The surface this nanobody covers is a patchwork of short helices and loops, with charged and aromatic side chains lying close together. It belongs to a bacterial target, the MJ1316 RNA cyclic group end recognition domain-containing protein.

The target sequence: MIPIQDLFSKIRWDKEFGKGHFEIGYEDHWEEKIIRIAFKKIVFEEGNHFSFQIKLGGEMVTIPFHRIKEVYRDGGIIWQRSR

The starting nanobody: QVQLVESGGGSVQAGGSLRLSCAASGRTVSSLDMAWFRQAPGKERENVAVIDGLFGTTYYAESVKGRFTISRDNAKNTVYLQMNSLKPEDTAVYYCAARKPNFGYGDEASLFDYWGQGTQVTVSS

Folding the sequences together gives this model.
Amino acid sequence: MIPIQDLFSKIRWDKEFGKGHFEIGYEDHWEEKIIRIAFKKIVFEEGNHFSFQIKLGGEMVTIPFHRIKEVYRDGGIIWQRSR
Amino acid sequence: QVQLVESGGGSVQAGGSLRLSCAASGRTVSSLDMAWFRQAPGKERENVAVIDGLFGTTYYAESVKGRFTISRDNAKNTVYLQMNSLKPEDTAVYYCAARKPNFGYGDEASLFDYWGQGTQVTVSS
């Protein structure tokens, strides 16, 4: 399994691979379950290499990258951390 | 506001090498997606190489893979394009470009917010 950084680079820059519909599964700290969100809804802060943001209920919520557990392409899992 | 200034262009014989530089101001190059584009006469501007602002990973167009290397020097706030084994078809105006990092976007020129003036590279056979 490739490092998540290499996968994200391929999604962002490979024209053929990147045309899919990608989702990120991250672990909800409070409920210990995986929440899926479209890759396109993720927002980055300048200079922040440790977390991403998503908009929930009109507020930006910060999620650490290490909470990403799964990545999906067109509904099929393509990347997963071992637990 | 980000300003980008390219240098290092010129004329070279096929098989030769050139190193392009892109000096940036306004923001740290390590916090941006930094890219080199080129435009040959009569063609659309195309992405050549990227060094990504999220993870520092690199991507290359197939036409230059193995011959060109993008790198950055954070202390000088500068990005480089080392071009080896140059071919006449590499003749173009080369542009440095930058944008804030994001997911799901491609390498198209319209997605980049900041541009340098361009530097001419001419490769003669």

Every structure here is computed, and every effect reflects how a predicted interface scores, with nothing measured. Residues are numbered sequentially along each chain, without an antibody numbering scheme. Each candidate is built on the best design so far, the incumbent, and compared with it.

At the start, the binder's Asp33 and Asp52 form salt bridges with the target's Arg12, while its Val50, Tyr59 and Phe112 gather around the target's Trp13.

The first candidate changes arginine 99 to tryptophan in CDR3, and it underperforms in silico. The arginine lies against the target's Trp13, with its positive charge close to the target's Arg12. Removing that repulsion might seem helpful, but the variant has no reliable pose, so the cause stays unclear.

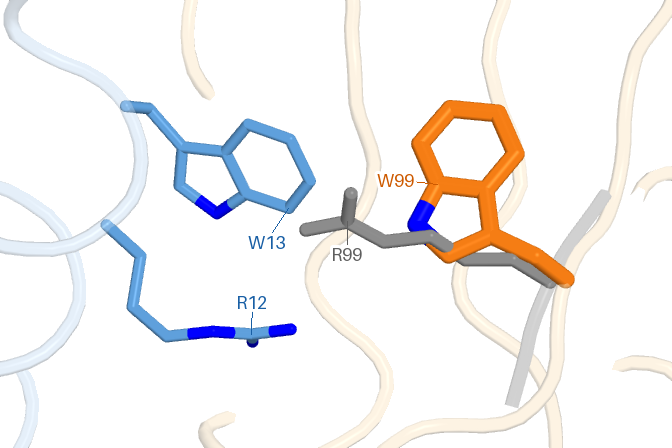
Arginine 99 to tryptophan, overlaid on the earlier pose near Arg12 and Trp13, with the old side chain gray, the new one orange and target residues blue. These views use one predicted model apiece and draw its polar contacts as dashes; the description keeps to bonds found in a majority of the models.

Changing serine 30 to arginine in CDR1 leaves the score about level. The serine has no lasting contact with the target, and the longer arginine only grazes its His49.

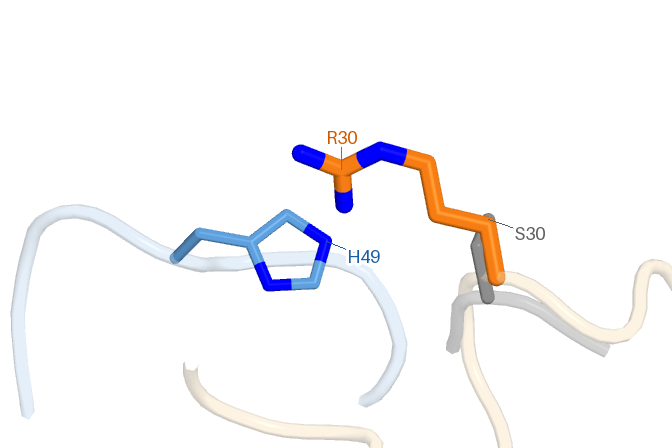
Serine 30 to arginine, beside the target's His49.

The next candidate pairs aspartate 33 to tryptophan in CDR1 with threonine 57 to leucine in CDR2, and is inferior by the score. The aspartate bridges to the target's Arg12 and rests on Trp13, while the threonine hydrogen bonds to Ser9. Neither replacement can make those polar interactions. With no dependable pose, this candidate alone cannot say which edit is responsible.

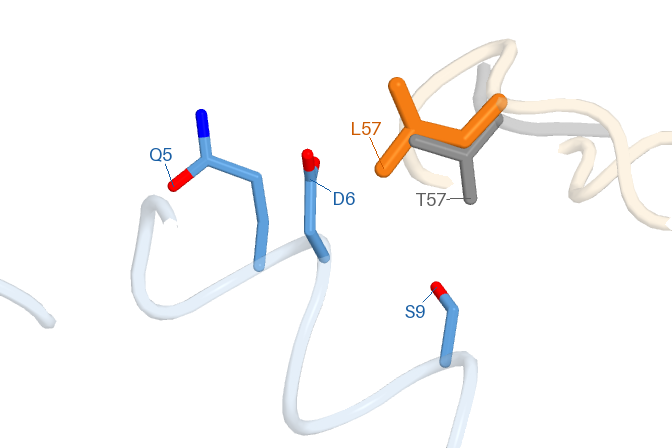
Threonine 57 to leucine, with the target's Gln5, Asp6 and Ser9.

Arginine 27 to threonine, in CDR1, makes no real difference. The salt bridge to the target's Glu46 disappears and nothing steady replaces it. That ion pair seems to be worth little, as is common where water competes for both charges.

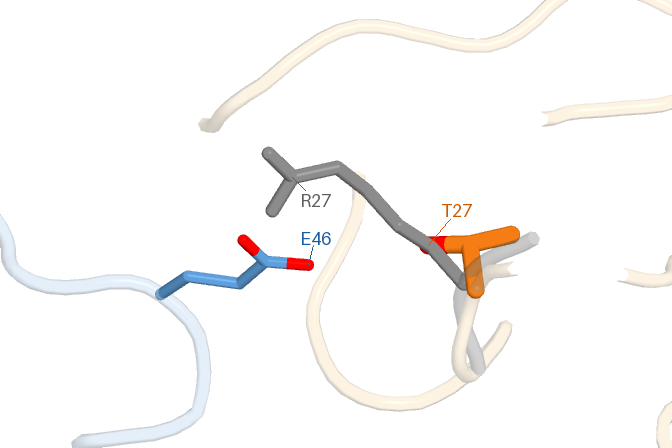
Arginine 27 to threonine, near the target's Glu46.

On its own, threonine 57 to leucine ties with the incumbent. The hydrogen bond to the target's Ser9 gives way to packing against Gln5, Asp6 and Ser9, apparently an even trade. This points to the edit at position 33 as the trouble in the earlier pair.

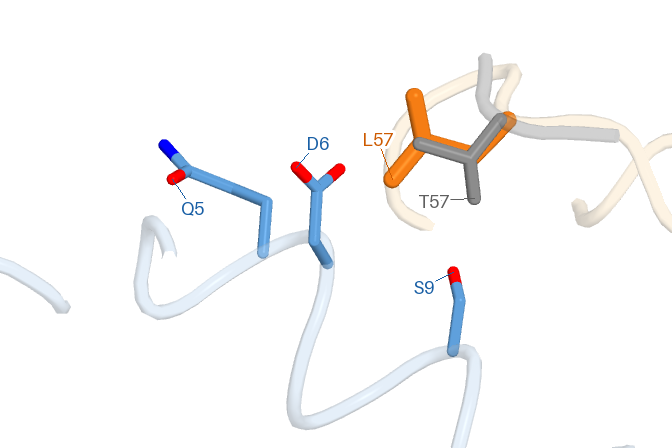
Threonine 57 to leucine, alongside the target's Gln5, Asp6 and Ser9.

With tyrosine 105 to aspartate in CDR3, the score again holds steady. The tyrosine merely brushes the target's Arg12, and the aspartate finds no regular partner, so little is lost or gained.

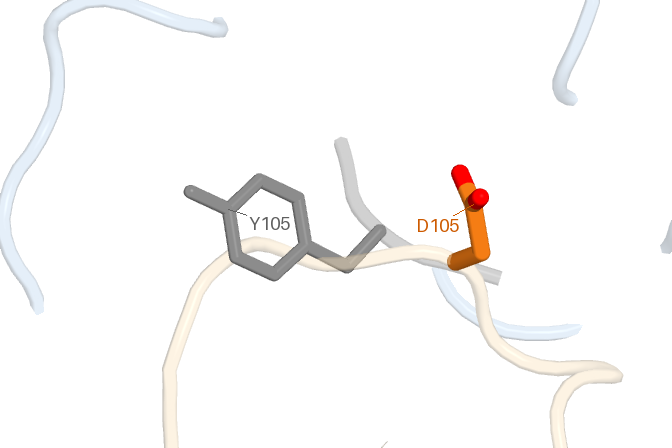
Tyrosine 105 to aspartate, with no target residue close enough to draw.

Aspartate 33 to asparagine underperforms in silico. Asparagine keeps nearly the same shape but lacks the charge for a salt bridge with the target's Arg12, and the binder can no longer be placed with certainty. Since both replacements here are neutral, the negative charge is probably what matters.

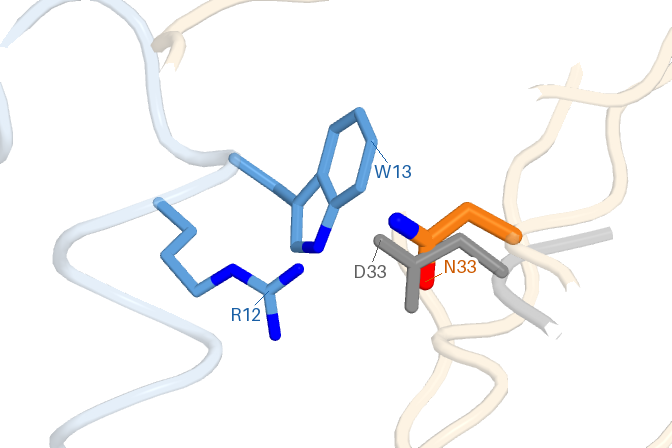
Aspartate 33 to asparagine, with the target's Arg12 and Trp13.

Phenylalanine 112 to tryptophan, in CDR3, performs on a par with the incumbent. Either ring sits against the target's Trp13. The binder's Tyr105 also picks up contact with the target's Lys15, to no evident benefit.

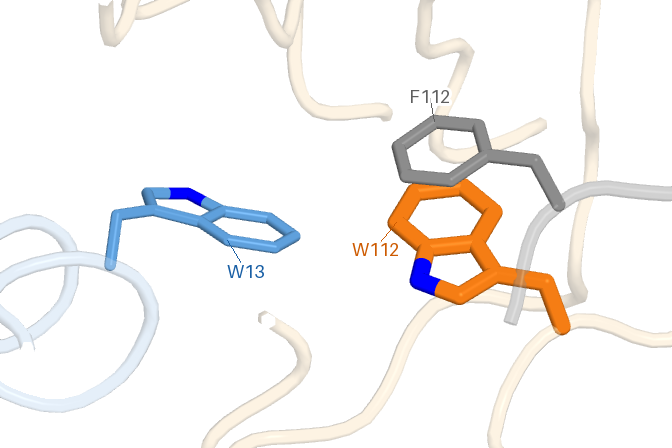
Phenylalanine 112 to tryptophan, next to the target's Trp13.

Aspartate 107 to arginine, also in CDR3, is another draw. The aspartate skims the target's Arg12, Trp13 and Lys15, whereas the arginine leans on Trp13 and hydrogen bonds to its backbone. Bringing a positive charge to this basic patch may offset those gains. The starting design is still the incumbent.

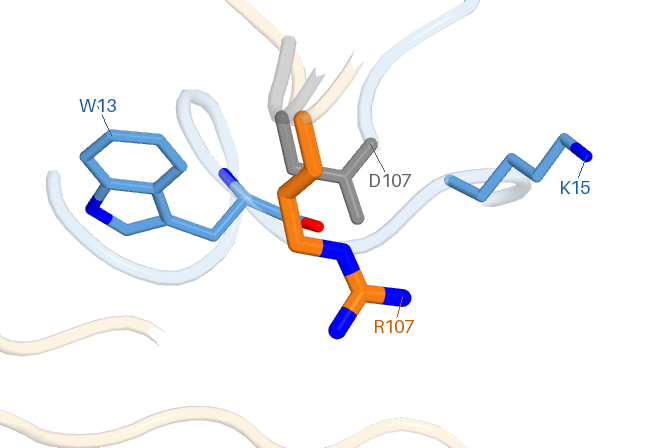
Aspartate 107 to arginine, with the target's Trp13 and Lys15.

A candidate combining phenylalanine 55 to tryptophan in CDR2 with tyrosine 105 to glutamine is superior by the score, and becomes the incumbent. The tryptophan covers the same target residues as the phenylalanine, Gln5, Phe8 and Phe65, with a broader ring that may suit this aromatic patch. Where the tyrosine only brushed Arg12, the glutamine lightly touches Ile11, Arg12, Gly18, Phe22 and Phe39. The binder's Thr57 also settles against the target's Ser9. Neither edit is tested alone, so the credit belongs to the pair.

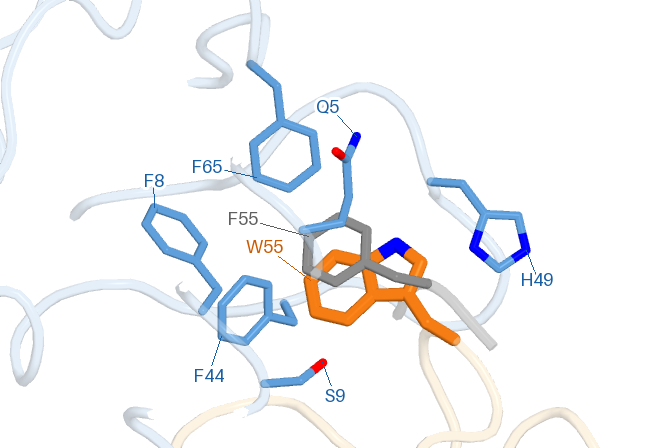
Phenylalanine 55 to tryptophan, among the target's Gln5, Phe8, Ser9, Phe44, His49 and Phe65.

Arginine 27 to asparagine scores much like the new incumbent. A hydrogen bond to the target's Glu46 replaces the salt bridge, again suggesting that the charge is optional.

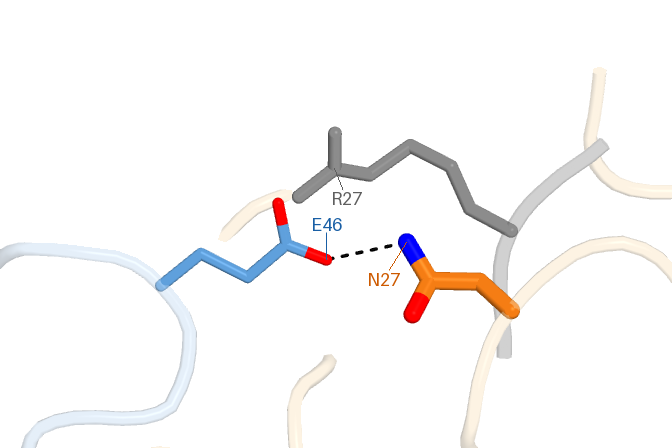
Arginine 27 to asparagine, facing the target's Glu46.

Arginine 99 to tyrosine underperforms in silico by a wide margin. Like tryptophan, it removes the like charge beside the target's Arg12 and leaves no trustworthy pose. An aromatic ring seems a poor substitute for the flexible arginine lying along Trp13.

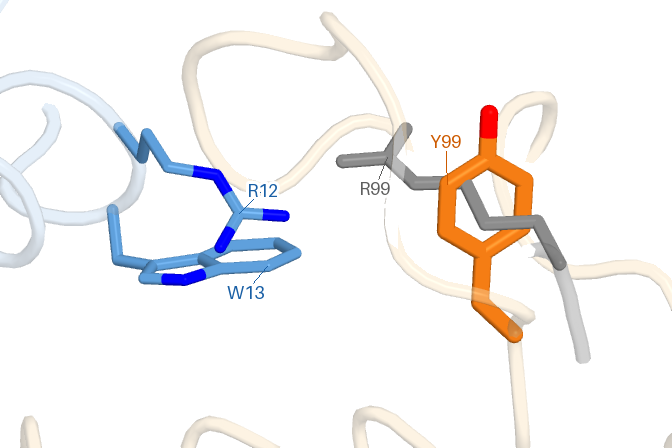
Arginine 99 to tyrosine, with the target's Arg12 and Trp13.

Together, arginine 99 to isoleucine and glutamine 105 to lysine are inferior by the score. The edits replace the arginine against the target's Trp13 and put a positive charge where the glutamine grazes Ile11, Arg12 and their neighbors. The pose is again uncertain. Position 99 is the natural suspect given its history, but the lysine could contribute too.

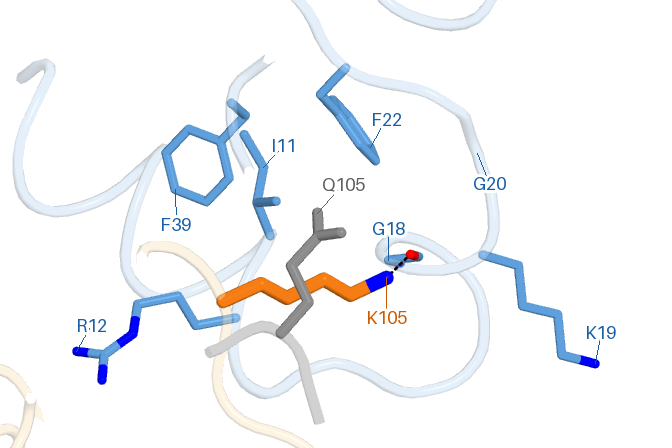
Glutamine 105 to lysine, with the target's Ile11, Arg12, Gly18, Lys19, Gly20, Phe22 and Phe39.

Phenylalanine 103 to alanine, in CDR3, outperforms the incumbent in silico and is carried forward. In the starting design this ring lay against the target's Arg12, Phe39, Ile42 and Phe44, but in the incumbent it rests only on Lys40. The alanine keeps that contact and adds Phe39, while the binder's Asp107 comes away from the target's Trp13. A smaller side chain plausibly lets the loop sit closer.

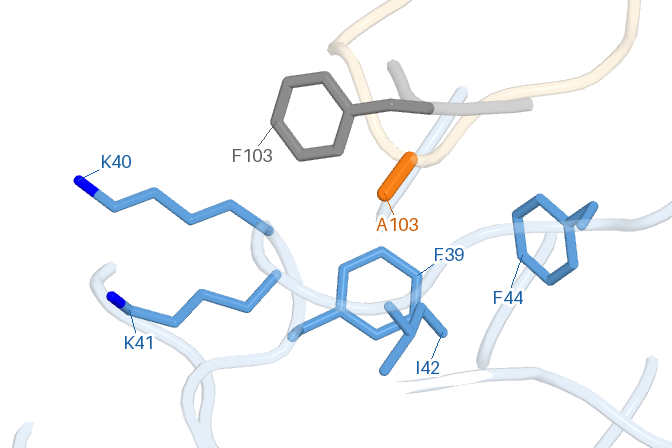
Phenylalanine 103 to alanine, near the target's Phe39, Lys40, Lys41, Ile42 and Phe44.

Next door, glycine 104 to glutamate is superior by the score and is also kept. Both residues make only glancing contact with the target's Arg12. Elsewhere, the binder's Thr57 shifts its packing from the target's Ser9 to Gln5, and its Asp52 loses a hydrogen bond to Ser9 and contact with Trp13. These contacts do not explain the gain, though a negative charge near a basic surface might help.

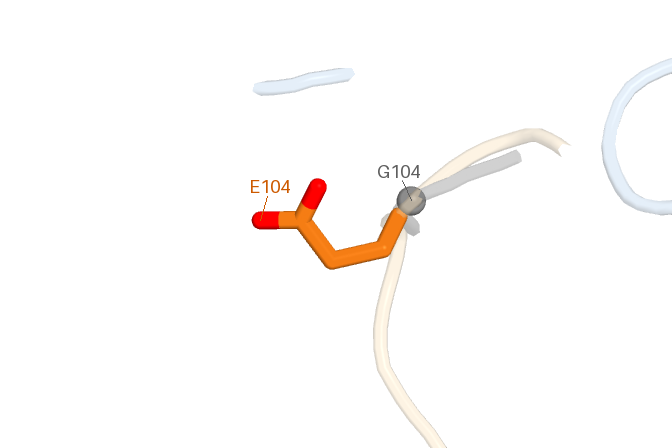
Glycine 104 to glutamate, with no target residue within drawing range.

Tried again on this incumbent, arginine 27 to asparagine leaves the score essentially unchanged. The arginine now both packs against the target's Glu46 and pairs with its charge, yet the asparagine's hydrogen bond serves about as well.

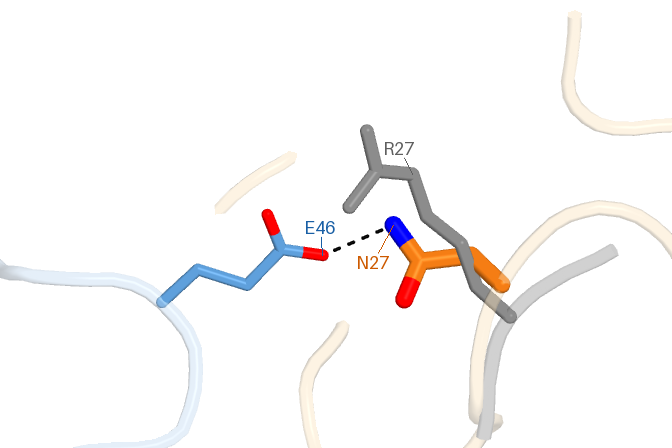
Arginine 27 to asparagine, beside the target's Glu46.

The candidate with aspartate 107 to glycine outperforms in silico and takes over. By now the aspartate lies against the target's Lys15 and forms a salt bridge with it. Glycine gives that up for a hydrogen bond between its own backbone and that of the target's Arg12. The binder's Gln105 gains packing on Gly18 and Lys40 and swaps a hydrogen bond to the backbone of Ile11 for one to that of Gly20, while its Thr57 leaves Gln5. Glycine may allow a close backbone approach that neither aspartate nor arginine permits.

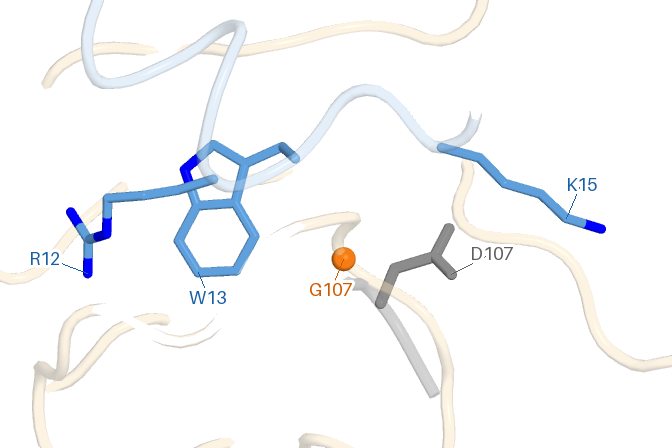
Aspartate 107 to glycine, with the target's Arg12, Trp13 and Lys15.

That candidate is the best overall, far superior to the start by the score, with a confidently predicted interface. It carries Trp55, Ala103, Glu104, Gln105 and Gly107.

The final sequence: QVQLVESGGGSVQAGGSLRLSCAASGRTVSSLDMAWFRQAPGKERENVAVIDGLWGTTYYAESVKGRFTISRDNAKNTVYLQMNSLKPEDTAVYYCAARKPNAEQGGEASLFDYWGQGTQVTVSS

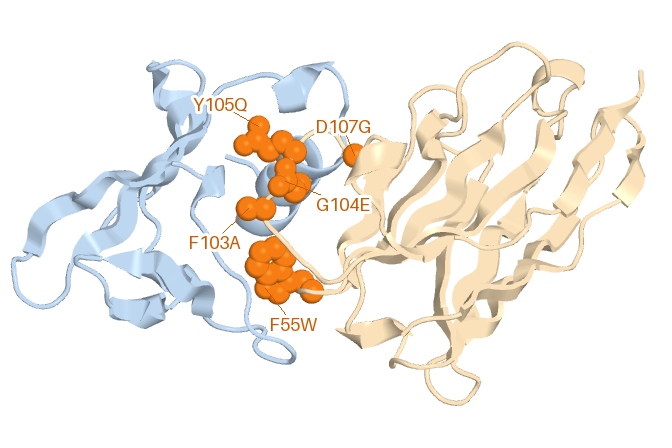
The final complex, with the target pale blue, the binder pale orange and the side chains that differ from the start as orange spheres.

For this target, the predictions favor a binder built around its Arg12 and Trp13. The binder's Asp33 and Asp52 supply negative charge for the arginine, while Val50, Tyr59, Arg99 and an aromatic residue at 112 surround the tryptophan. In CDR2, Leu54 meets the target's Phe44, and a large aromatic at 55 covers Gln5, Phe8 and Phe65.

In CDR3, the predictions favor small side chains at 103 and 107 and glutamate at 104. This accompanies a close fit in which the binder's Gly106 and Gly107 hydrogen bond to the target's backbone around Arg12, and Gln105, favored together with Trp55, reaches the backbone of Gly18 and Gly20. Positions 27, 30 and 57 tolerate the edits tried. The changes to avoid, by these predictions, are removing the charge at 33 and putting an aromatic, or probably another hydrophobic residue, in place of Arg99.